# Designing an antibody against NapD

The target is the chaperone NapD from Sutterella: MNCSAVLVVARPGRLDAAAEAVAQVEGVFVHQRDEDHDRLICTIEAETEREEVARFNAVSRLEPVLDASLLSHYVGLDADE

The starting antibody Fv, with heavy (HC) and light (LC) chains each numbered sequentially: VH: QVQLQESGPGLVAPSQSLSITCTVSGFSLSDYDVNWVRQPPGKGLEWLGMILDDGDTYYNSALKSRLSISKDNSKSQVFLKMNSLHTDDTARYYCARELFGILAYWGQGTTVTVSS VL: DIVLTQSPASLSASVGETVTITCRASGNIGIKLAWYQQKQGKSPQLLVYYTSLLADGVPSRFSGSGSGTQYSLKINSLQPDDFGSYYCQHTPGNTATFGGGTKLEIK

Predicted starting complex, target first:
């Protein structure tokens, strides 16, 4: 299980649309909104690096999303017990 | 394991065209973006362009009129073509795979000398 | 068009010293700033991405920081293997820009 914390910057005035669109991407979860700067704090969870990259790219390419950036990246967070 | 290897002509005459092939392994070109970067002797790195997993391409605006990037996913190959070569195009040419938008994996590079 | 200016262009230092290399952007680039190391005759290698995240296998004596237009790479307790060139890079989506480089030489 891979997990990344991601900063999503919405296009100006598009924070609500960005939050809605991001929440629809599989394995992507919105945790915080910064309305003053049109930003979201999200996590991306995936089984493999390939899936994690695909989800990051999908988020980055959403119409109301201006930019996506990694805040942290964790590999091997499996619940082995 | 992720590997990239560039193969090019070595020596090319001015005004001719350059073709370089990047052969990749350990990942699919349908899943990752690949960039081209060059480095003239004794100088810094210059980004040339990229090809996305979906085949869209983007180029350095100063070089765009002379550059073409393409790929063949089934052969695991990315191609760089540059037309109208000048001696200033002498450089080591690299391909690199992205990871989250950052150039995490680089080939060894191939040296191209443009000289008559 | 974002321009990245690295300073210093070259730097001499002794093993065991701590050095800081800077990268200044011509406009606000957020946290999308990476650092690469290139040893003589080798390909560049990723050291730091998204301003402060260390690439796999990079020693913790390397650290990146910055925001807005000013970014730094700090190398604590220099080792002989750290000498070479360092480049910053900004990747604003469908383009990329490298800084001019900093050559770190042994004193």
């Amino acid at each position: 299980m891979n997990c990344s914390a991601v900063l999503v910057v919405a296009r100006p005035g598009r924070l609500d649309a960005a939050a809605e669109a991001v929440a629809q991407v599989e394995g992507v979860f919105v945790h915080q909104r910064d309305e003053d700067h049109d930003r979201l704090i999200c996590t991306i969870e995936a089984e493999t690096e390939r899936e994690e990259v695909a989800r990051f790219n999908a988020v980055s390419r959403l119409e109301p999303v201006l930019d996506a950036s990694l805040l942290s990246h964790y590999v091997g967070l499996d619940a082995d017990e | 394991q992720v590997q990239l290897q560039e193969s090019g002509p070595g020596l090319v005459a001015p005004s001719q065209s350059l073709s370089i092939t990047c052969t990749v392994s350990g990942f699919s070109l349908s899943d990752y973006d690949v960039n081209w970067v060059r480095q003239p002797p004794g100088k810094g790195l210059e980004w040339l362009g990229m090809i996305l997993d979906d085949g869209d391409t983007y180029y350095n605006s100063a070089l765009k009129s002379r550059l073409s990037i393409s790929k063949d996913n089934s052969k695991s190959q990315v191609f760089l073509k540059m037309n109208s070569l000048h001696t200033d195009d002498t450089a080591r040419y690299y391909c690199a795979r992205e990871l989250f938008g950052i150039l995490a994996y680089w080939g060894q590079g191939t040296t191209v000398t443009v000289s008559s | 068009d974002i321009v990245l200016t690295q300073s210093p262009a070259s730097l001499s230092a002794s093993v065991g010293e701590t050095v800081t290399i800077t990268c200044r952007a011509s406009g606000n680039i957020g946290i999308k700033l990476a650092w690469y190391q290139q040893k003589q005759g080798k390909s560049p290698q990723l050291l730091v991405y998204y301003t402060s995240l260390l690439a796999d296998g990079v020693p913790s004596r390397f650290s990146g920081s910055g925001s807005g237009t000013q970014y730094s790479l700090k190398i604590n307790s220099l080792q002989p293997d750290d000498f070479g060139s360092y480049y910053c890079q900004h990747t604003p989506g469908n383009t990329a820009t490298f800084g001019g480089g900093t050559k770190l030489e042994i004193k």

None of these binders has been made or tested; all structures and binding effects are predictions.

## 1. L to M at LC position 53

LC L53, in CDR-L2, rests against target L70, L71 and S72. With methionine, is predicted binding weaker or stronger? Far weaker, most likely. The variant has no reliable docked position, suggesting that leucine's compact, branched shape matters here.

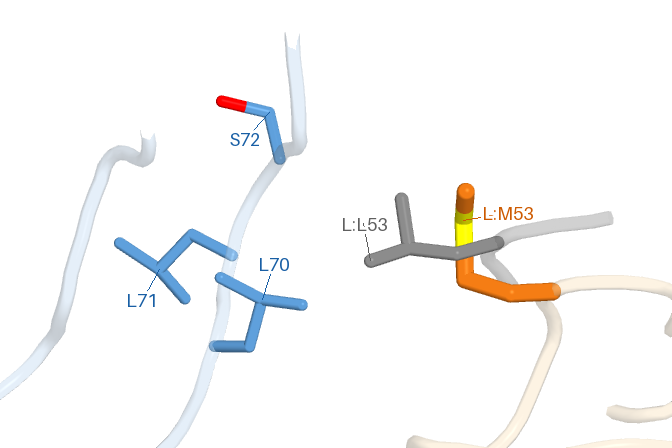
LC L to M at position 53 beside target L70, L71 and S72, with the old side chain gray, the new one orange and the target blue. Only one of the repeated predictions is pictured each time, with dashes for its possible hydrogen bonds; a bond that most other predictions lack is treated as absent in the text.

## 2. K to D at LC position 32

LC K32, in CDR-L1, forms a salt bridge with target D67, hydrogen-bonds to the A68 backbone and touches S69. Should we worry about aspartate? Yes, binding is predicted to worsen sharply. No convincing complex emerges, plausibly because the new negative charge repels D67.

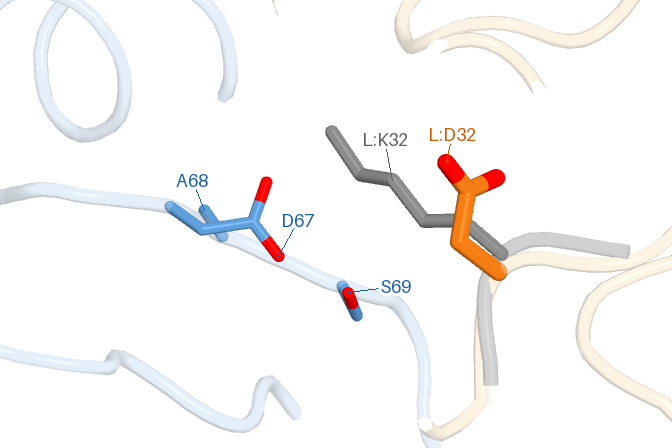
LC K to D at position 32, overlaid on the earlier design's pose, with target D67, A68 and S69.

## 3. Y to N at LC position 49 and Y to W at LC position 50

Both tyrosines lie against target L70, and LC Y50 also meets S69. Is replacing them bad news? Yes, predicted binding suffers badly, and the docking becomes uncertain. Asparagine may cover L70 poorly, or tryptophan may crowd it; the pair cannot tell us which.

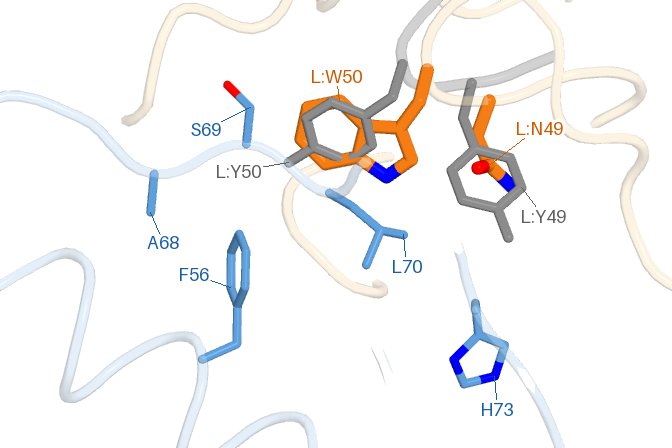
LC Y to N at position 49 and Y to W at position 50, with target F56, A68, S69, L70 and H73.

## 4. I to L at LC position 31

LC I31, in CDR-L1, touches target S69. Does its isomer sacrifice predicted binding strength? Yes, a great deal, and no dependable pose is found. The shifted branch may fit less well, but one contact hardly explains so large a loss.

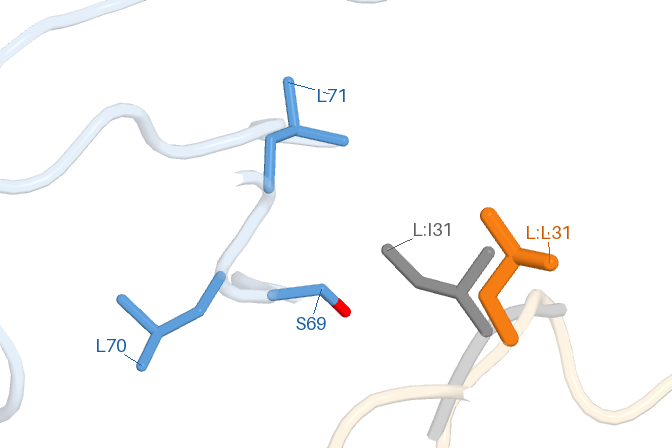
LC I to L at position 31, overlaid on the earlier design's pose, with target S69, L70 and L71.

## 5. L to Y at LC position 53

We return to the leucine against target L70, L71 and S72. Is tyrosine expected to weaken binding or strengthen it? Weaken it greatly, most likely, with no trustworthy placement. Since both a flexible chain and a large ring fare poorly, this spot seems to select for shape as well as hydrophobicity.

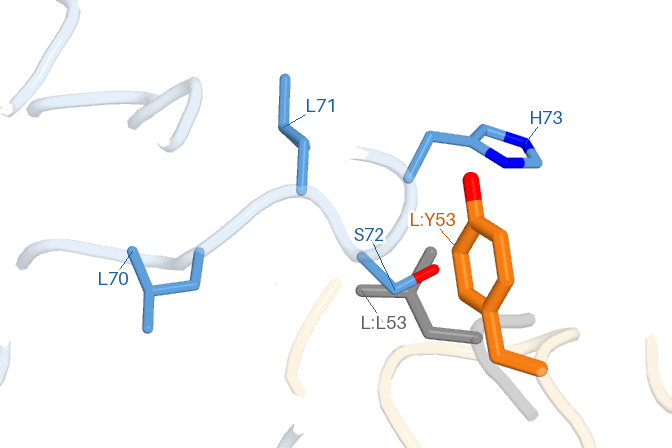
LC L to Y at position 53, with target L70, L71, S72 and H73.

## 6. G to K at HC position 101

HC G101, in CDR-H3, has no lasting contact with the target. Might lysine wreck modelled binding? No, it is predicted to enhance it. The new side chain grazes target F56, perhaps laying its hydrocarbon stem near the ring, though so light a touch is an incomplete explanation. This variant becomes the best design so far.

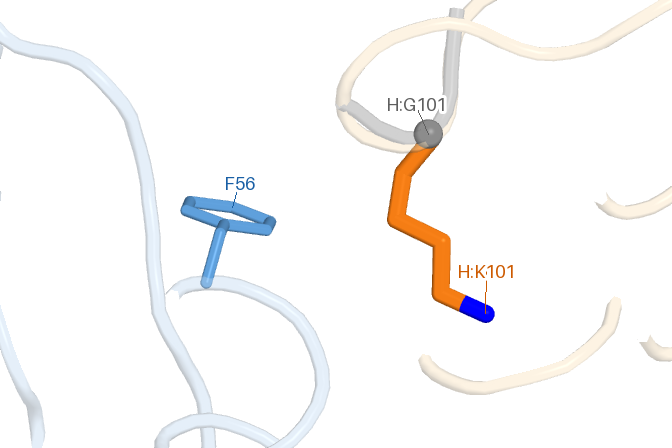
HC G to K at position 101, with target F56.

## 7. K to F at LC position 32

LC K32 still pairs with target D67 and bonds to the A68 backbone. Is phenylalanine bad news? Yes, computed binding falls steeply, leaving no credible pose. Like aspartate, the ring has no hydrogen bond to donate to D67, which may account for both results.

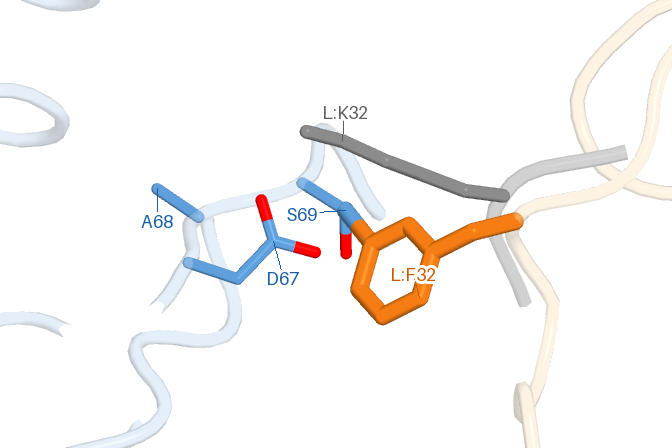
LC K to F at position 32, with target D67, A68 and S69.

## 8. Y to R at HC position 32 and F to Y at HC position 100

HC Y32, in CDR-H1, hydrogen-bonds to target E49 and touches V53. HC F100, in CDR-H3, nestles among target E52, V53, F56, L70 and H73. Does this pair sacrifice computed strength? Yes, the predicted loss is large and the docking unresolved. Arginine may fit poorly over V53, or the added hydroxyl may be hard to bury; either could be responsible.

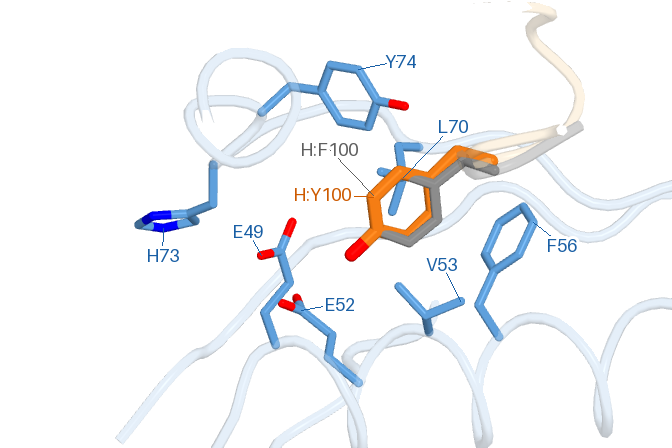
HC F to Y at position 100, with target residues including E52, V53, F56, L70 and H73.

## 9. D to N at HC position 53

HC D53, in CDR-H2, forms a salt bridge with target R61. Is its neutral counterpart predicted to make binding weaker or stronger? Probably neither; the two come out roughly equal. Asparagine hydrogen-bonds to R61, so a polar partner seems sufficient, perhaps because HC D33 also supplies a negative charge. We keep aspartate.

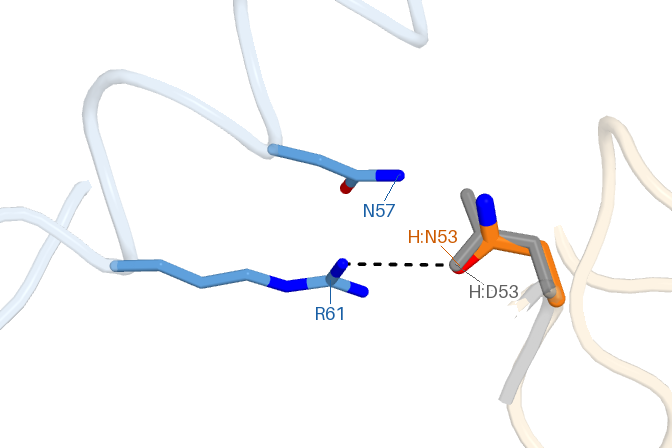
HC D to N at position 53, with target N57 and R61.

## 10. L to Q at HC position 52 and G to Q at LC position 93

HC L52 only brushes target R61, and LC G93, in CDR-L3, makes no consistent contact. Should these glutamines worry us? No, together they are expected to enhance binding. HC Q52 still just brushes R61, while LC Q93 rests on target S60 and hydrogen-bonds to its backbone. That bond is a plausible contributor, but neither mutation is tested alone. Both join the best design so far.

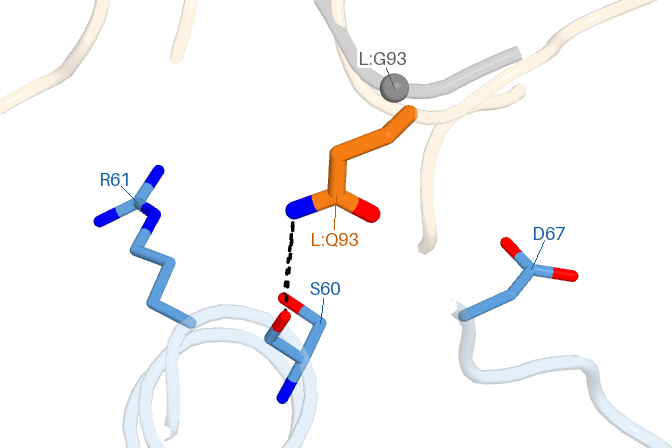
LC G to Q at position 93, with target S60, R61 and D67.

## 11. Y to V at HC position 32 and F to N at HC position 100

HC Y32 meets target E49 and V53, while HC F100 occupies the patch around V53, F56 and L70. Are smaller residues bad news? Yes, modelled binding suffers severely, with no settled pose. Valine cannot bond to E49, and asparagine is small and polar for that patch, though we cannot apportion the blame.

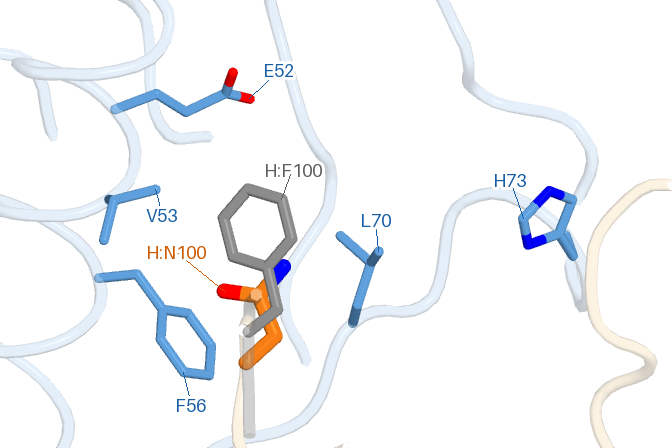
HC F to N at position 100, with target E52, V53, F56, L70 and H73.

## 12. I to L at LC position 31

LC I31 still touches target S69, now in an updated design. Does leucine sacrifice modelled strength here? Yes, predicted binding drops, though less drastically than before. Leucine loses steady contact, LC Y50 shifts from target L70 to L71, and LC L53 leaves S72. HC D31 gains a salt bridge to target R50 and HC K101 settles on F56, apparently without compensating.

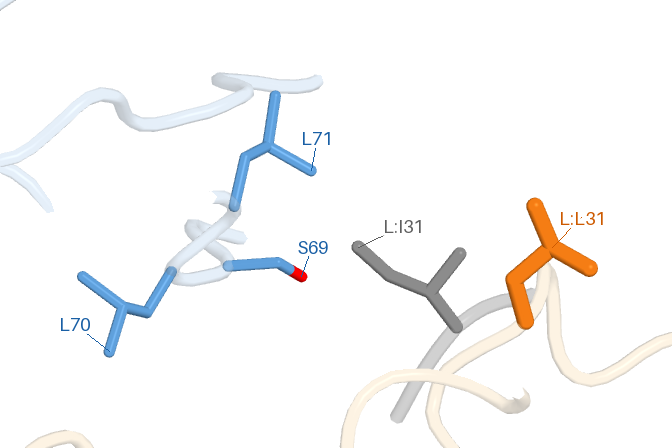
LC I to L at position 31, with target S69, L70 and L71.

## 13. K to N at LC position 32

LC K32 holds target D67 by a salt bridge and the A68 backbone by a hydrogen bond. With asparagine, is predicted binding weaker or stronger? Stronger, most likely. The new side chain sits against D67 and hydrogen-bonds to it, while LC I31 gains target L7 and L71, and HC K101 rests on F56. Position 32 thus seems to need a donor rather than a charge, and a shorter one may let its neighbors approach. This is now the best design so far.

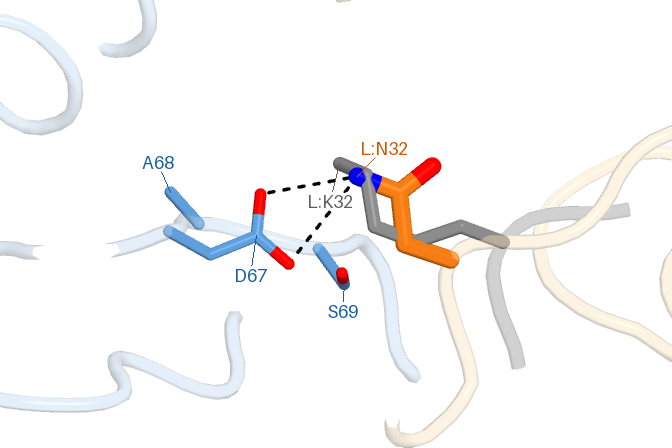
LC K to N at position 32, with target D67, A68 and S69.

## 14. I to L at LC position 31 and P to F at LC position 92

LC I31 now touches target L7, S69 and L71, while LC P92, in CDR-L3, skims D67. Need we fear this pair? No, it seems to leave predicted binding alone. Leucine keeps only S69, but phenylalanine reaches target L66, LC N32 bonds to S69 and LC Y49 meets L70. Gains may balance losses, and neither mutation is kept.

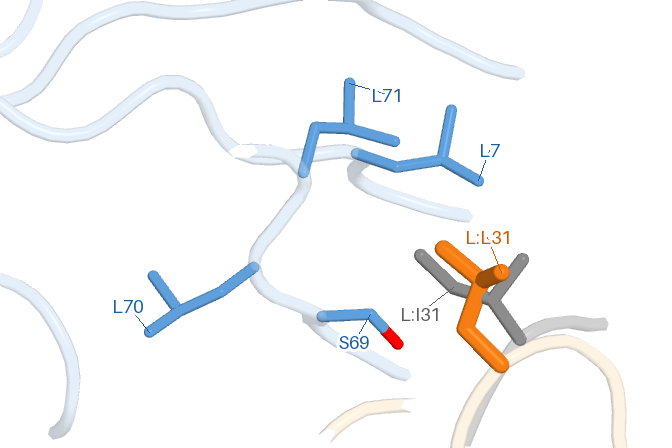
LC I to L at position 31, with target L7, S69, L70 and L71.

## 15. Y to F at HC position 58

HC Y58, in CDR-H2, has no regular target contact. Is losing its hydroxyl bad news? No, the prediction is neutral. Phenylalanine makes no steady contact either, so the hydroxyl probably contributes little. Tyrosine stays.

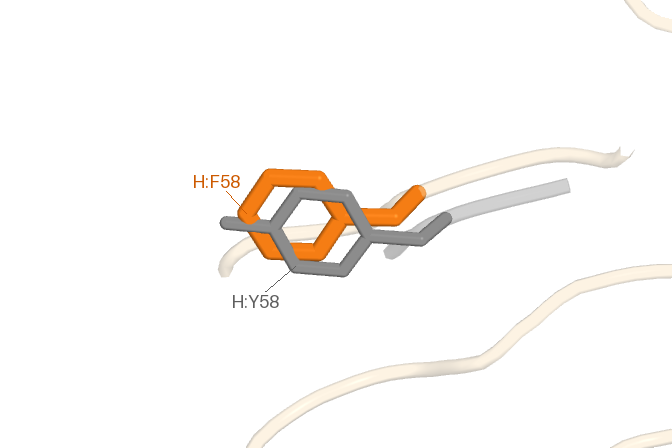
HC Y to F at position 58, with no target residue near enough to draw.

## 16. P to F at LC position 92

LC P92 lightly touches target D67. Does phenylalanine alone sacrifice predicted strength? No, computed strength is preserved. The ring lies against target L66 and D67, LC N32 bonds to S69, LC Q93 bonds to the L66 backbone and LC Y49 meets L70. However, LC I31 loses target L7 and L71, so this looks like an even trade. Proline remains.

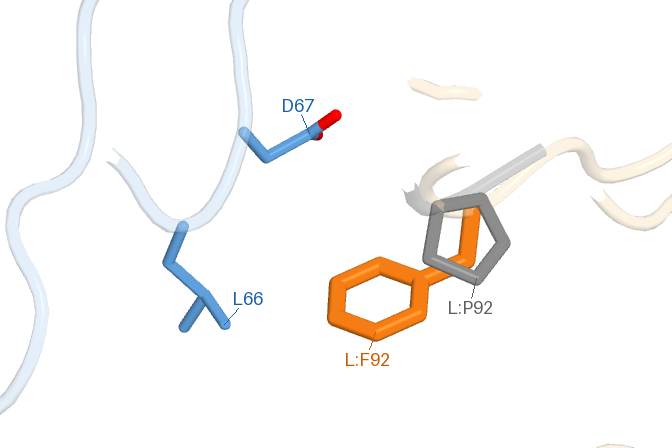
LC P to F at position 92, with target L66 and D67.

## 17. S to T at HC position 30

HC S30, in CDR-H1, makes no sustained target contact. Is threonine expected to weaken binding or strengthen it? Probably neither. It also stays clear of the target, leaving its extra methyl little to do, and serine is retained.

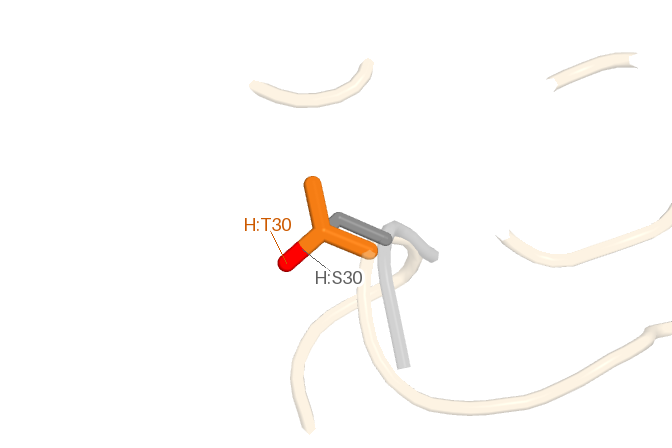
HC S to T at position 30, with no target residue near enough to draw.

## What does NapD want from a binder?

The best design overall comes from variant 13: VH: QVQLQESGPGLVAPSQSLSITCTVSGFSLSDYDVNWVRQPPGKGLEWLGMIQDDGDTYYNSALKSRLSISKDNSKSQVFLKMNSLHTDDTARYYCARELFKILAYWGQGTTVTVSS VL: DIVLTQSPASLSASVGETVTITCRASGNIGINLAWYQQKQGKSPQLLVYYTSLLADGVPSRFSGSGSGTQYSLKINSLQPDDFGSYYCQHTPQNTATFGGGTKLEIK

It carries G to K at HC position 101, L to Q at HC position 52, G to Q at LC position 93 and K to N at LC position 32. Its modelled interface is confident, and its predicted binding is far better than the starting design's.

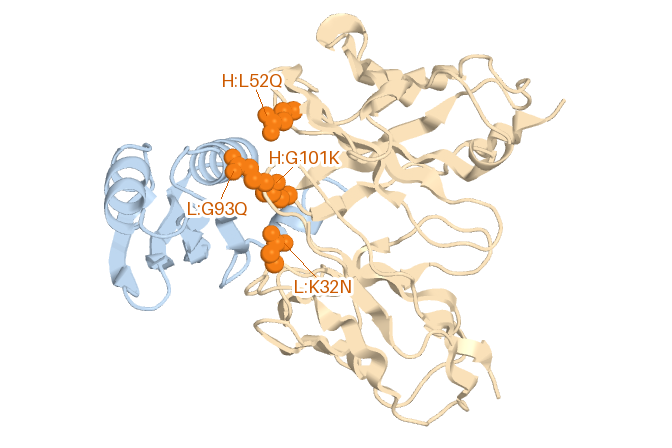
The whole final complex, with the target pale blue, the binder pale orange and side chains that differ from the start as orange spheres.

Along the target's helical face, the predictions favor phenylalanine at HC 100 against V53, F56 and nearby L70, with lysine at HC 101 beside F56. Tyrosine at HC 32 bonds to target E49, and aspartates at HC 31, 33 and 53 meet R50 and R61, although asparagine serves equally at 53. Glutamines at HC 52 and LC 93 are favored as a pair, beside target R61 and S60.

Along target D67 to S72, the predictions favor a small hydrogen-bond donor at LC 32, tyrosine at LC 50 and branched hydrophobic residues, namely isoleucine at LC 31 and leucine at LC 53. They disfavor aspartate or phenylalanine facing D67, methionine or tyrosine at LC 53, and leucine alone at LC 31. The paired replacements tried at LC 49 and 50, and at HC 32 and 100, are also best avoided.